# A nanobody on the helices of a DUF2524 protein

The surface covered by this nanobody spanned two helical stretches of a DUF2524 family protein from Bacillales, where aromatic and small residues lay among acidic and polar ones.

Target sequence: MATRQSVDHFLEQCEGALHFAEFEFNEASRQEHYDDEQFQNSQRYIEEALTDMEQLYASSNDQQREMLSRMKQQLNQLKNEMILLQH

Starting nanobody: QLQLVESGGGLVQAGGSLRLSCTASGFTYEMGWFRQGPGKEREFVASIHASGGITYYADSVKGRFTISRDNAKNTLYLQMNSLKSEDTAVYYCATPPSLLGDRDDEGYYSYWGKGTRVTVSS

Computed backbone of the complex, before any changes:
């Protein structure tokens, strides 16, 4: 069951996933390393965040759902950019 | 199955410093330190996200302890300064199975090391 603290903690995790992935994306773009272990770890972090978000969404109120939806858009955008970089 | 191994514990005089390490067998999204003093319940000490910049500390250790991690080595660190006798405990490294839950709740964590003992003498 989602509590207010667990939703706030989850959104902080999503911010962490974005920050980690943005750093790894920029490093990969400059170094042409598409199979870097940390790049792959950042992709897994984004995927875990998206998967767990689906579970949390059902027990969230309207305001929390709006925040989760906005974060989902950011995560999906970066996920897609990372996929395109890998060709 | 994820494995966690702590090291760096020992005997130190009050006011001294120690650095604990925890090596994970694979990548983890969040890692934390807990401790259990003699006759006490296990308590949260600190946690850190995979991004490396998002950290949390129990009030009792703020300003004295610093948590950090090296993702390339799958290693978590706890730098403990200005140690006090009440810091005497077995220190455990832990990691949760998912991103859901509260970071200071030991029930959030499913993977635990066997601990490393820290004794602070007066």
């Amino acid at each position: 069951m989602a509590t207010r603290q667990s939703v706030d903690h989850f959104l902080e995790q999503c911010e962490g996933a974005l920050h980690f992935a943005e750093f790894e994306f920029n490093e990969a773009s400059r170094q042409e390393h598409y199979d870097d272990e940390q790049f792959q770890n950042s992709q897994r972090y984004i995927e875990e965040a998206l998967t767990d978000m689906e579970q949390l969404y059902a027990s969230s109120n309207d305001q929390q759902r709006e925040m989760l939806s906005r974060m989902k858009q950011q995560l999906n955008q970066l996920k897609n950019e990372m996929i395109l970089l890998q060709h | 199955q994820l494995q966690l191994v702590e090291s760096g514990g020992g005997l130190v005089q009050a006011g001294g410093s120690l650095r604990l390490s925890c090596t994970a067998s694979g990548f983890t999204y969040e890692m934390g330190w807990f401790r259990q003093g003699p006759g006490k319940e296990r308590e949260f000490v600190a946690s850190i996200h995979a991004s490396g910049g998002i950290t949390y500390y129990a009030d009792s250790v703020k300003g004295r302890f610093t948590i950090s991690r090296d993702n390339a080595k799958n290693t978590l660190y706890l730098q403990m300064n200005s140690l006090k006798s009440e810091d005497t405990a077995v220190y455990y490294c832990a990691t949760p199975p998912s991103l859901l839950g509260d970071r200071d709740d030991e029930g959030y964590y499913s993977y635990w090391g066997k601990g490393t003992r820290v004794t602070v003498s007066s």

Numbering is sequential along each chain, not by an antibody scheme. One target helix presented H9, F10, E12, Q13 and F20 to the binder, and the other Y45, E48, A49 and D52. All structures and binding outcomes here were computed, not measured. Each mutant was compared with its parent, the best design up to that point, and mutations always refer to the binder.

## The rim at target E48 and the polar patch at H9, E12 and Q13

P97R replaced a proline in the binder's third loop, CDR3, that only grazed target E48. The mutant scored above the start and became the parent. Arginine also just grazed E48, while binder E30 gained packing against Q13 and S51 lost contact with G16. These contacts did not clearly explain the gain.

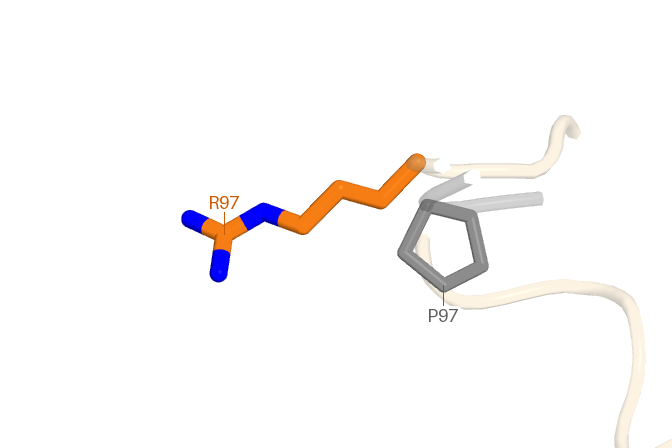
P97R, with no target residue near enough to draw; close-ups show old side chains in gray, new ones in orange and target residues in blue. In every panel, a dashed line is a polar contact in that particular model; a bond that most other predictions lack is treated as absent in the text.

E30I changed a glutamate that hydrogen-bonded to target H9 and Q13. It was predicted to be severely damaging, and the binder could not be placed reliably. Isoleucine's side chain cannot form hydrogen bonds, which probably made it a poor match for this patch.

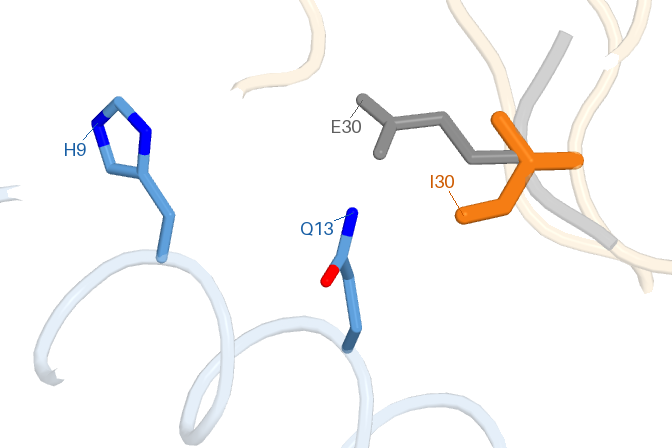
E30I beside target H9 and Q13.

H49S shortened a histidine that rested against target E12 and hydrogen-bonded to Q13. The mutant scored far below the parent and gave no trustworthy complex. In this background, the histidine may have helped hold the binder in position.

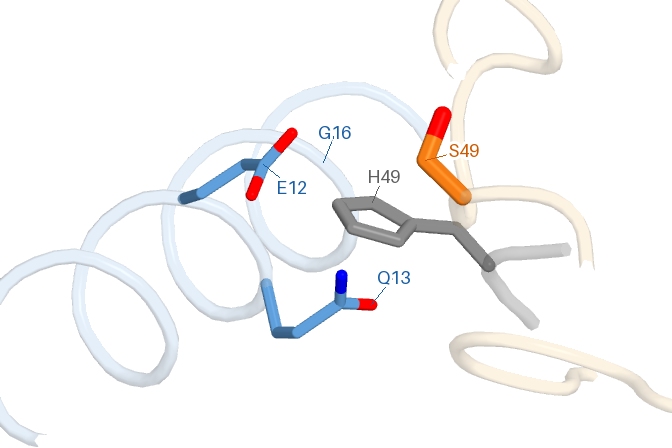
H49S with target E12, Q13 and G16.

H49S/R103Y combined that mutation with replacement of an arginine that lay against target H9 and formed a salt bridge with E12. The pair was disfavored by the calculation. The binder shifted, S49 only brushed the polar patch, and Y103 found no stable partner, so the lost polar bonds were a plausible cause.

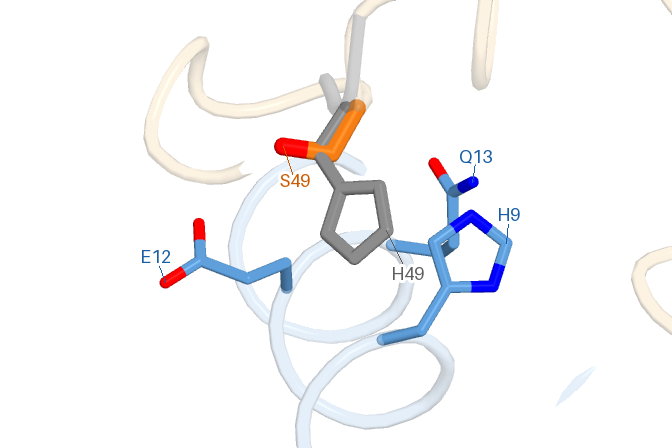
H49S near target H9, E12 and Q13, with the old binder laid onto the new pose.

## Between the helices, from target E12 to Y45

Y29L/H49S/I54S changed the same histidine, a tyrosine that touched target Y45 and E48, and an isoleucine without a lasting contact. This mutant was a better predicted binder and became the parent. In a shifted pose, L29 met target G16, A17 and Y45, S49 touched E12, and S54 hydrogen-bonded to E12. The rearrangement may have made the histidine dispensable, although this mutant alone could not apportion credit.

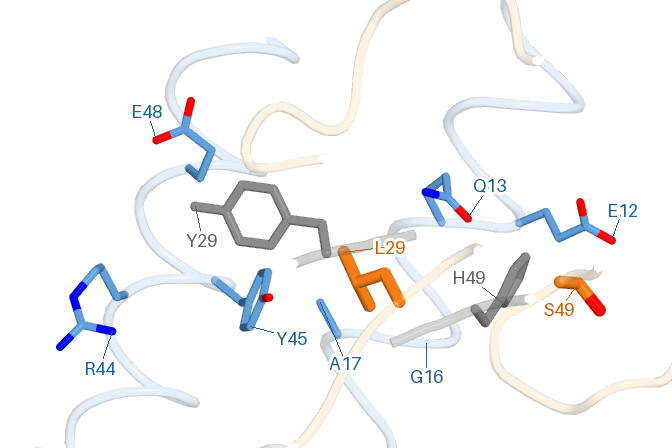
Y29L and H49S among target E12, Q13, G16, A17 and Y45.

L29Y restored tyrosine in place of the leucine lying against target G16, A17 and Y45. The reversal was predicted to be strongly deleterious, showing that leucine mattered in this background. Tyrosine hydrogen-bonded to the Y45 backbone, but binder L99 lost target C14 and A49, and binder L100 lost F10. The larger ring probably disturbed the seating of CDR3.

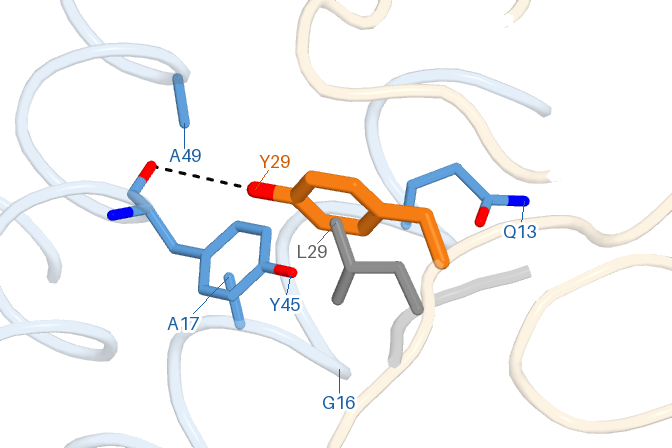
L29Y with target Q13, G16, A17, Y45 and A49.

L99F enlarged a CDR3 leucine that contacted target F10, Q13, C14, E48 and A49. It was predicted to be beneficial and was carried forward. Phenylalanine kept those partners and a backbone hydrogen bond to D52, and added packing against A17, Y45 and D52. Its broad nonpolar ring seemed to fill the space between the helices more completely.

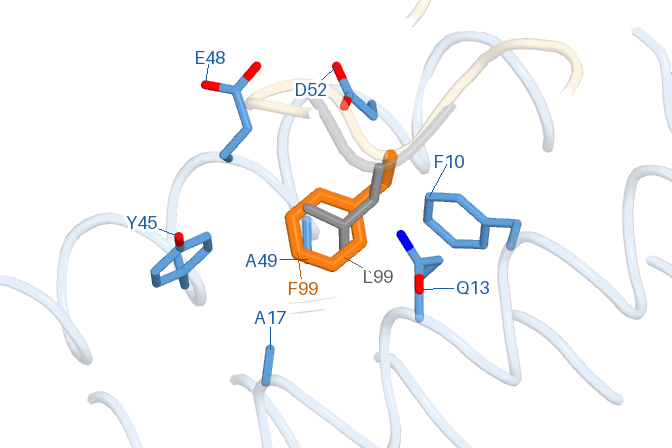
L99F amid target F10, Q13, A17, Y45, E48, A49 and D52.

S54L/P96A replaced the serine bonded to target E12 and a proline that skimmed Q13. The calculation favored the pair, which became the parent. L54 lay along target D8, H9 and E12, whereas A96 made no persistent contact. Leucine may have covered the carbon portions of those polar side chains, but removing proline could also have relaxed CDR3.

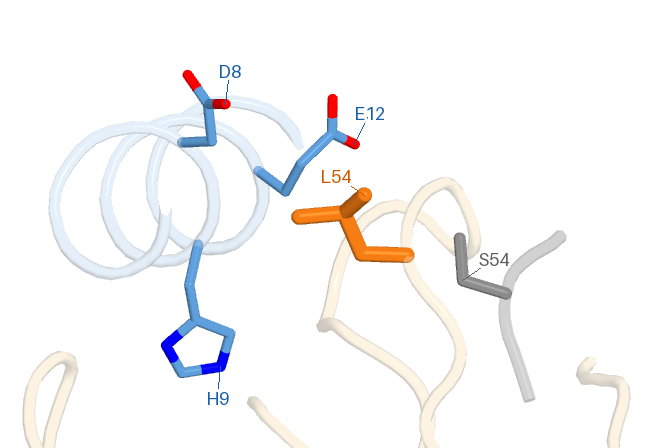
S54L against target D8, H9 and E12.

R97S removed an arginine in only glancing contact with target Y45 and E48. It was predicted to be neutral, and the parent kept R97. Serine still brushed E48, suggesting that this rim position needed no positive charge.

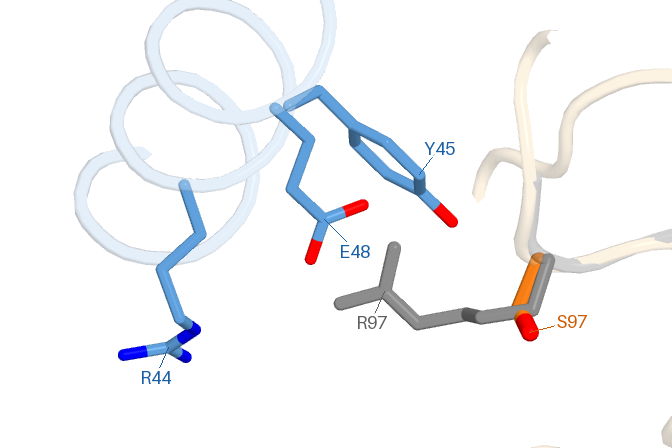
R97S near target R44, Y45 and E48.

## Around target G16 and F20

F27Y/L29R altered two residues of the binder's first loop: F27 covered target G16, A17, F20 and Y45, and L29 now touched Y45. The mutant was a much poorer predicted binder, with no dependable placement. Burying a hydroxyl or a charge on this largely nonpolar patch was probably costly, though the two effects were not separated.

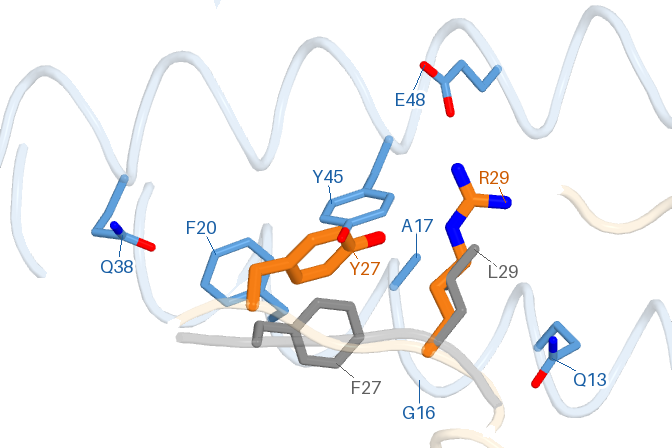
F27Y/L29R laid onto the parent's pose, near target G16, A17, F20 and Y45.

F27I/S51K/F99Y changed the same F27, the phenylalanine between the helices, and a serine that hydrogen-bonded to target E12 and touched E15. The combination was strongly disfavored, and its binding geometry was uncertain. Lost aromatic packing, a bulky lysine or a buried hydroxyl could each have contributed.

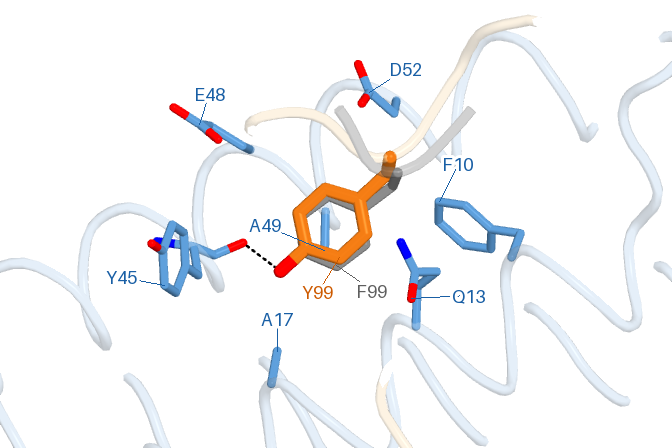
F99Y with target F10, Q13, A17, Y45, E48, A49 and D52.

A50K lengthened a second-loop alanine that sat against target Q13 and bonded to it through its backbone. It scored far below the parent. The backbone bond survived, but the packing disappeared, binder S51 lost its bonds to the target E12 backbone, and binder F27 lost A17. Lysine was probably too large for such a close approach.

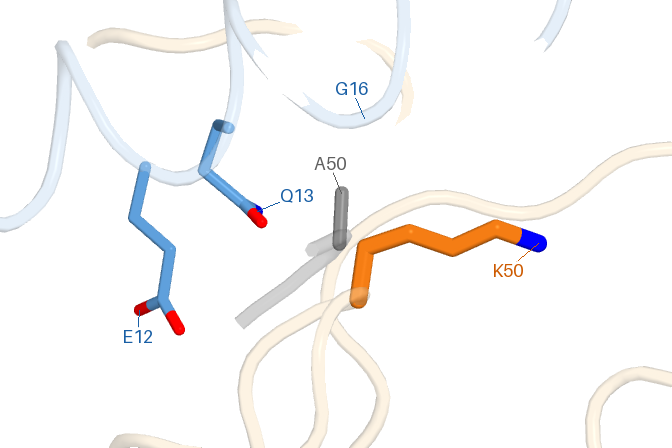
A50K beside target E12, Q13 and G16.

F27M/R97A/G101Q replaced the ring over target G16 and F20, the rim arginine, and a glycine that lightly touched target H9. It was predicted to be highly damaging. M27 kept the ring's partners except G16, A97 remained peripheral, and the Q101 backbone bonded to target Q5. Loss of the flat ring or of glycine's flexibility might have been responsible.

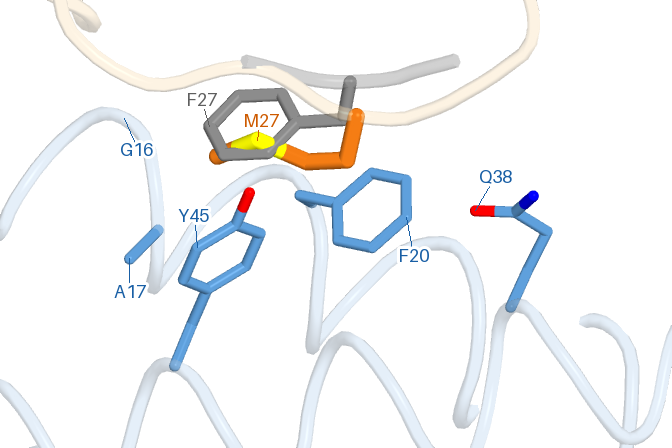
F27M with target G16, A17, F20, Q38 and Y45.

## Along target D8 to E15

L100Y changed a CDR3 leucine that leaned on target F10 and D52. It was predicted to be tolerated, with no advantage, so L100 stayed. Tyrosine kept both partners, suggesting room for a larger side chain.

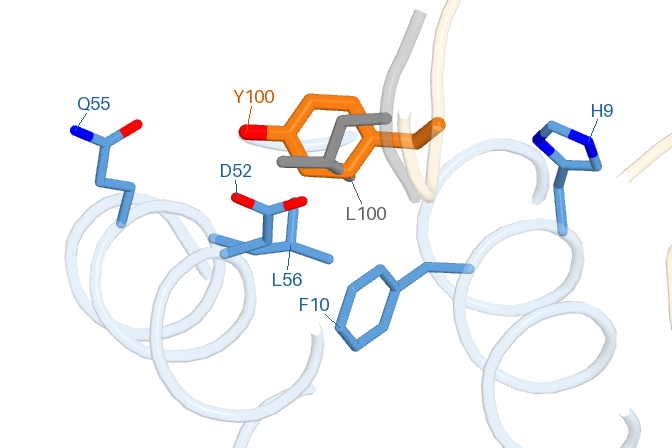
L100Y near target H9, F10, D52, Q55 and L56.

R103S trimmed an arginine that now lay against target H9 and hydrogen-bonded to it. The mutant scored about level with the parent and was not adopted. Serine scarcely reached H9, but binder Y56 gained contact there, perhaps compensating.

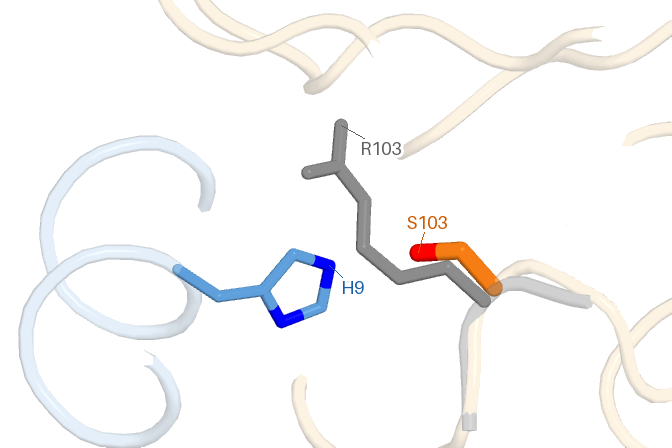
R103S beside target H9.

S51K/L54R replaced the serine bonded to target E12 and the leucine spanning D8, H9 and E12. The pair was predicted to be deleterious. K51 formed a salt bridge with target E15, and R54 with D8 and E12, but the serine's hydrogen bonds were gone. Surface salt bridges compete with water and may not have repaid the loss of that close fit.

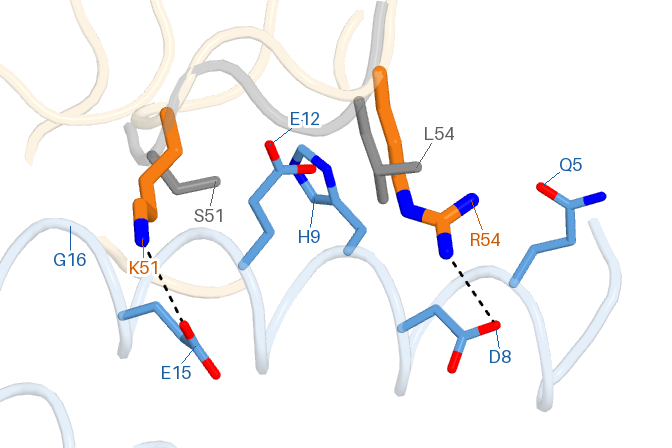
S51K/L54R along target D8, H9, E12, E15 and G16.

## The whole interface

The best design carried Y29L/H49S/I54L/P96A/P97R/L99F and was a far better predicted binder than the start.

Final nanobody: QLQLVESGGGLVQAGGSLRLSCTASGFTLEMGWFRQGPGKEREFVASISASGGLTYYADSVKGRFTISRDNAKNTLYLQMNSLKSEDTAVYYCATARSFLGDRDDEGYYSYWGKGTRVTVSS

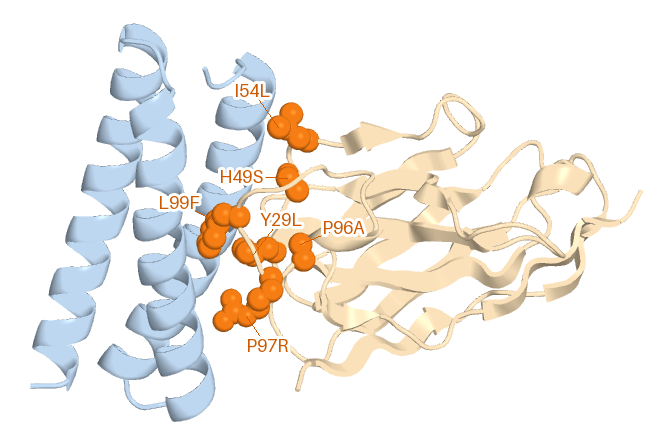
The final complex, with the target pale blue, the binder pale orange and side chains that differ from the start as orange spheres.

The predictions favored a nonpolar center on the binder: phenylalanine at 99 between the helices, F27 over target G16, A17, F20 and Y45, and leucine rather than tyrosine at 29. Along the polar helix, they favored hydrogen bonding from binder E30 to target H9 and Q13, and small residues at 50 and 51, with S51 bonded to E12. Leucine at 54 was favored together with A96, and serine at 49 only alongside L29 and a change at 54. Binder positions 97, 100 and 103 were more permissive.

The calculations argued against a nonpolar replacement for E30, a long side chain at 50, and combinations that put hydroxyls or charge into the center. They also disfavored trading the close fit of S51 and L54 for positive charges, even opposite the target's acidic residues.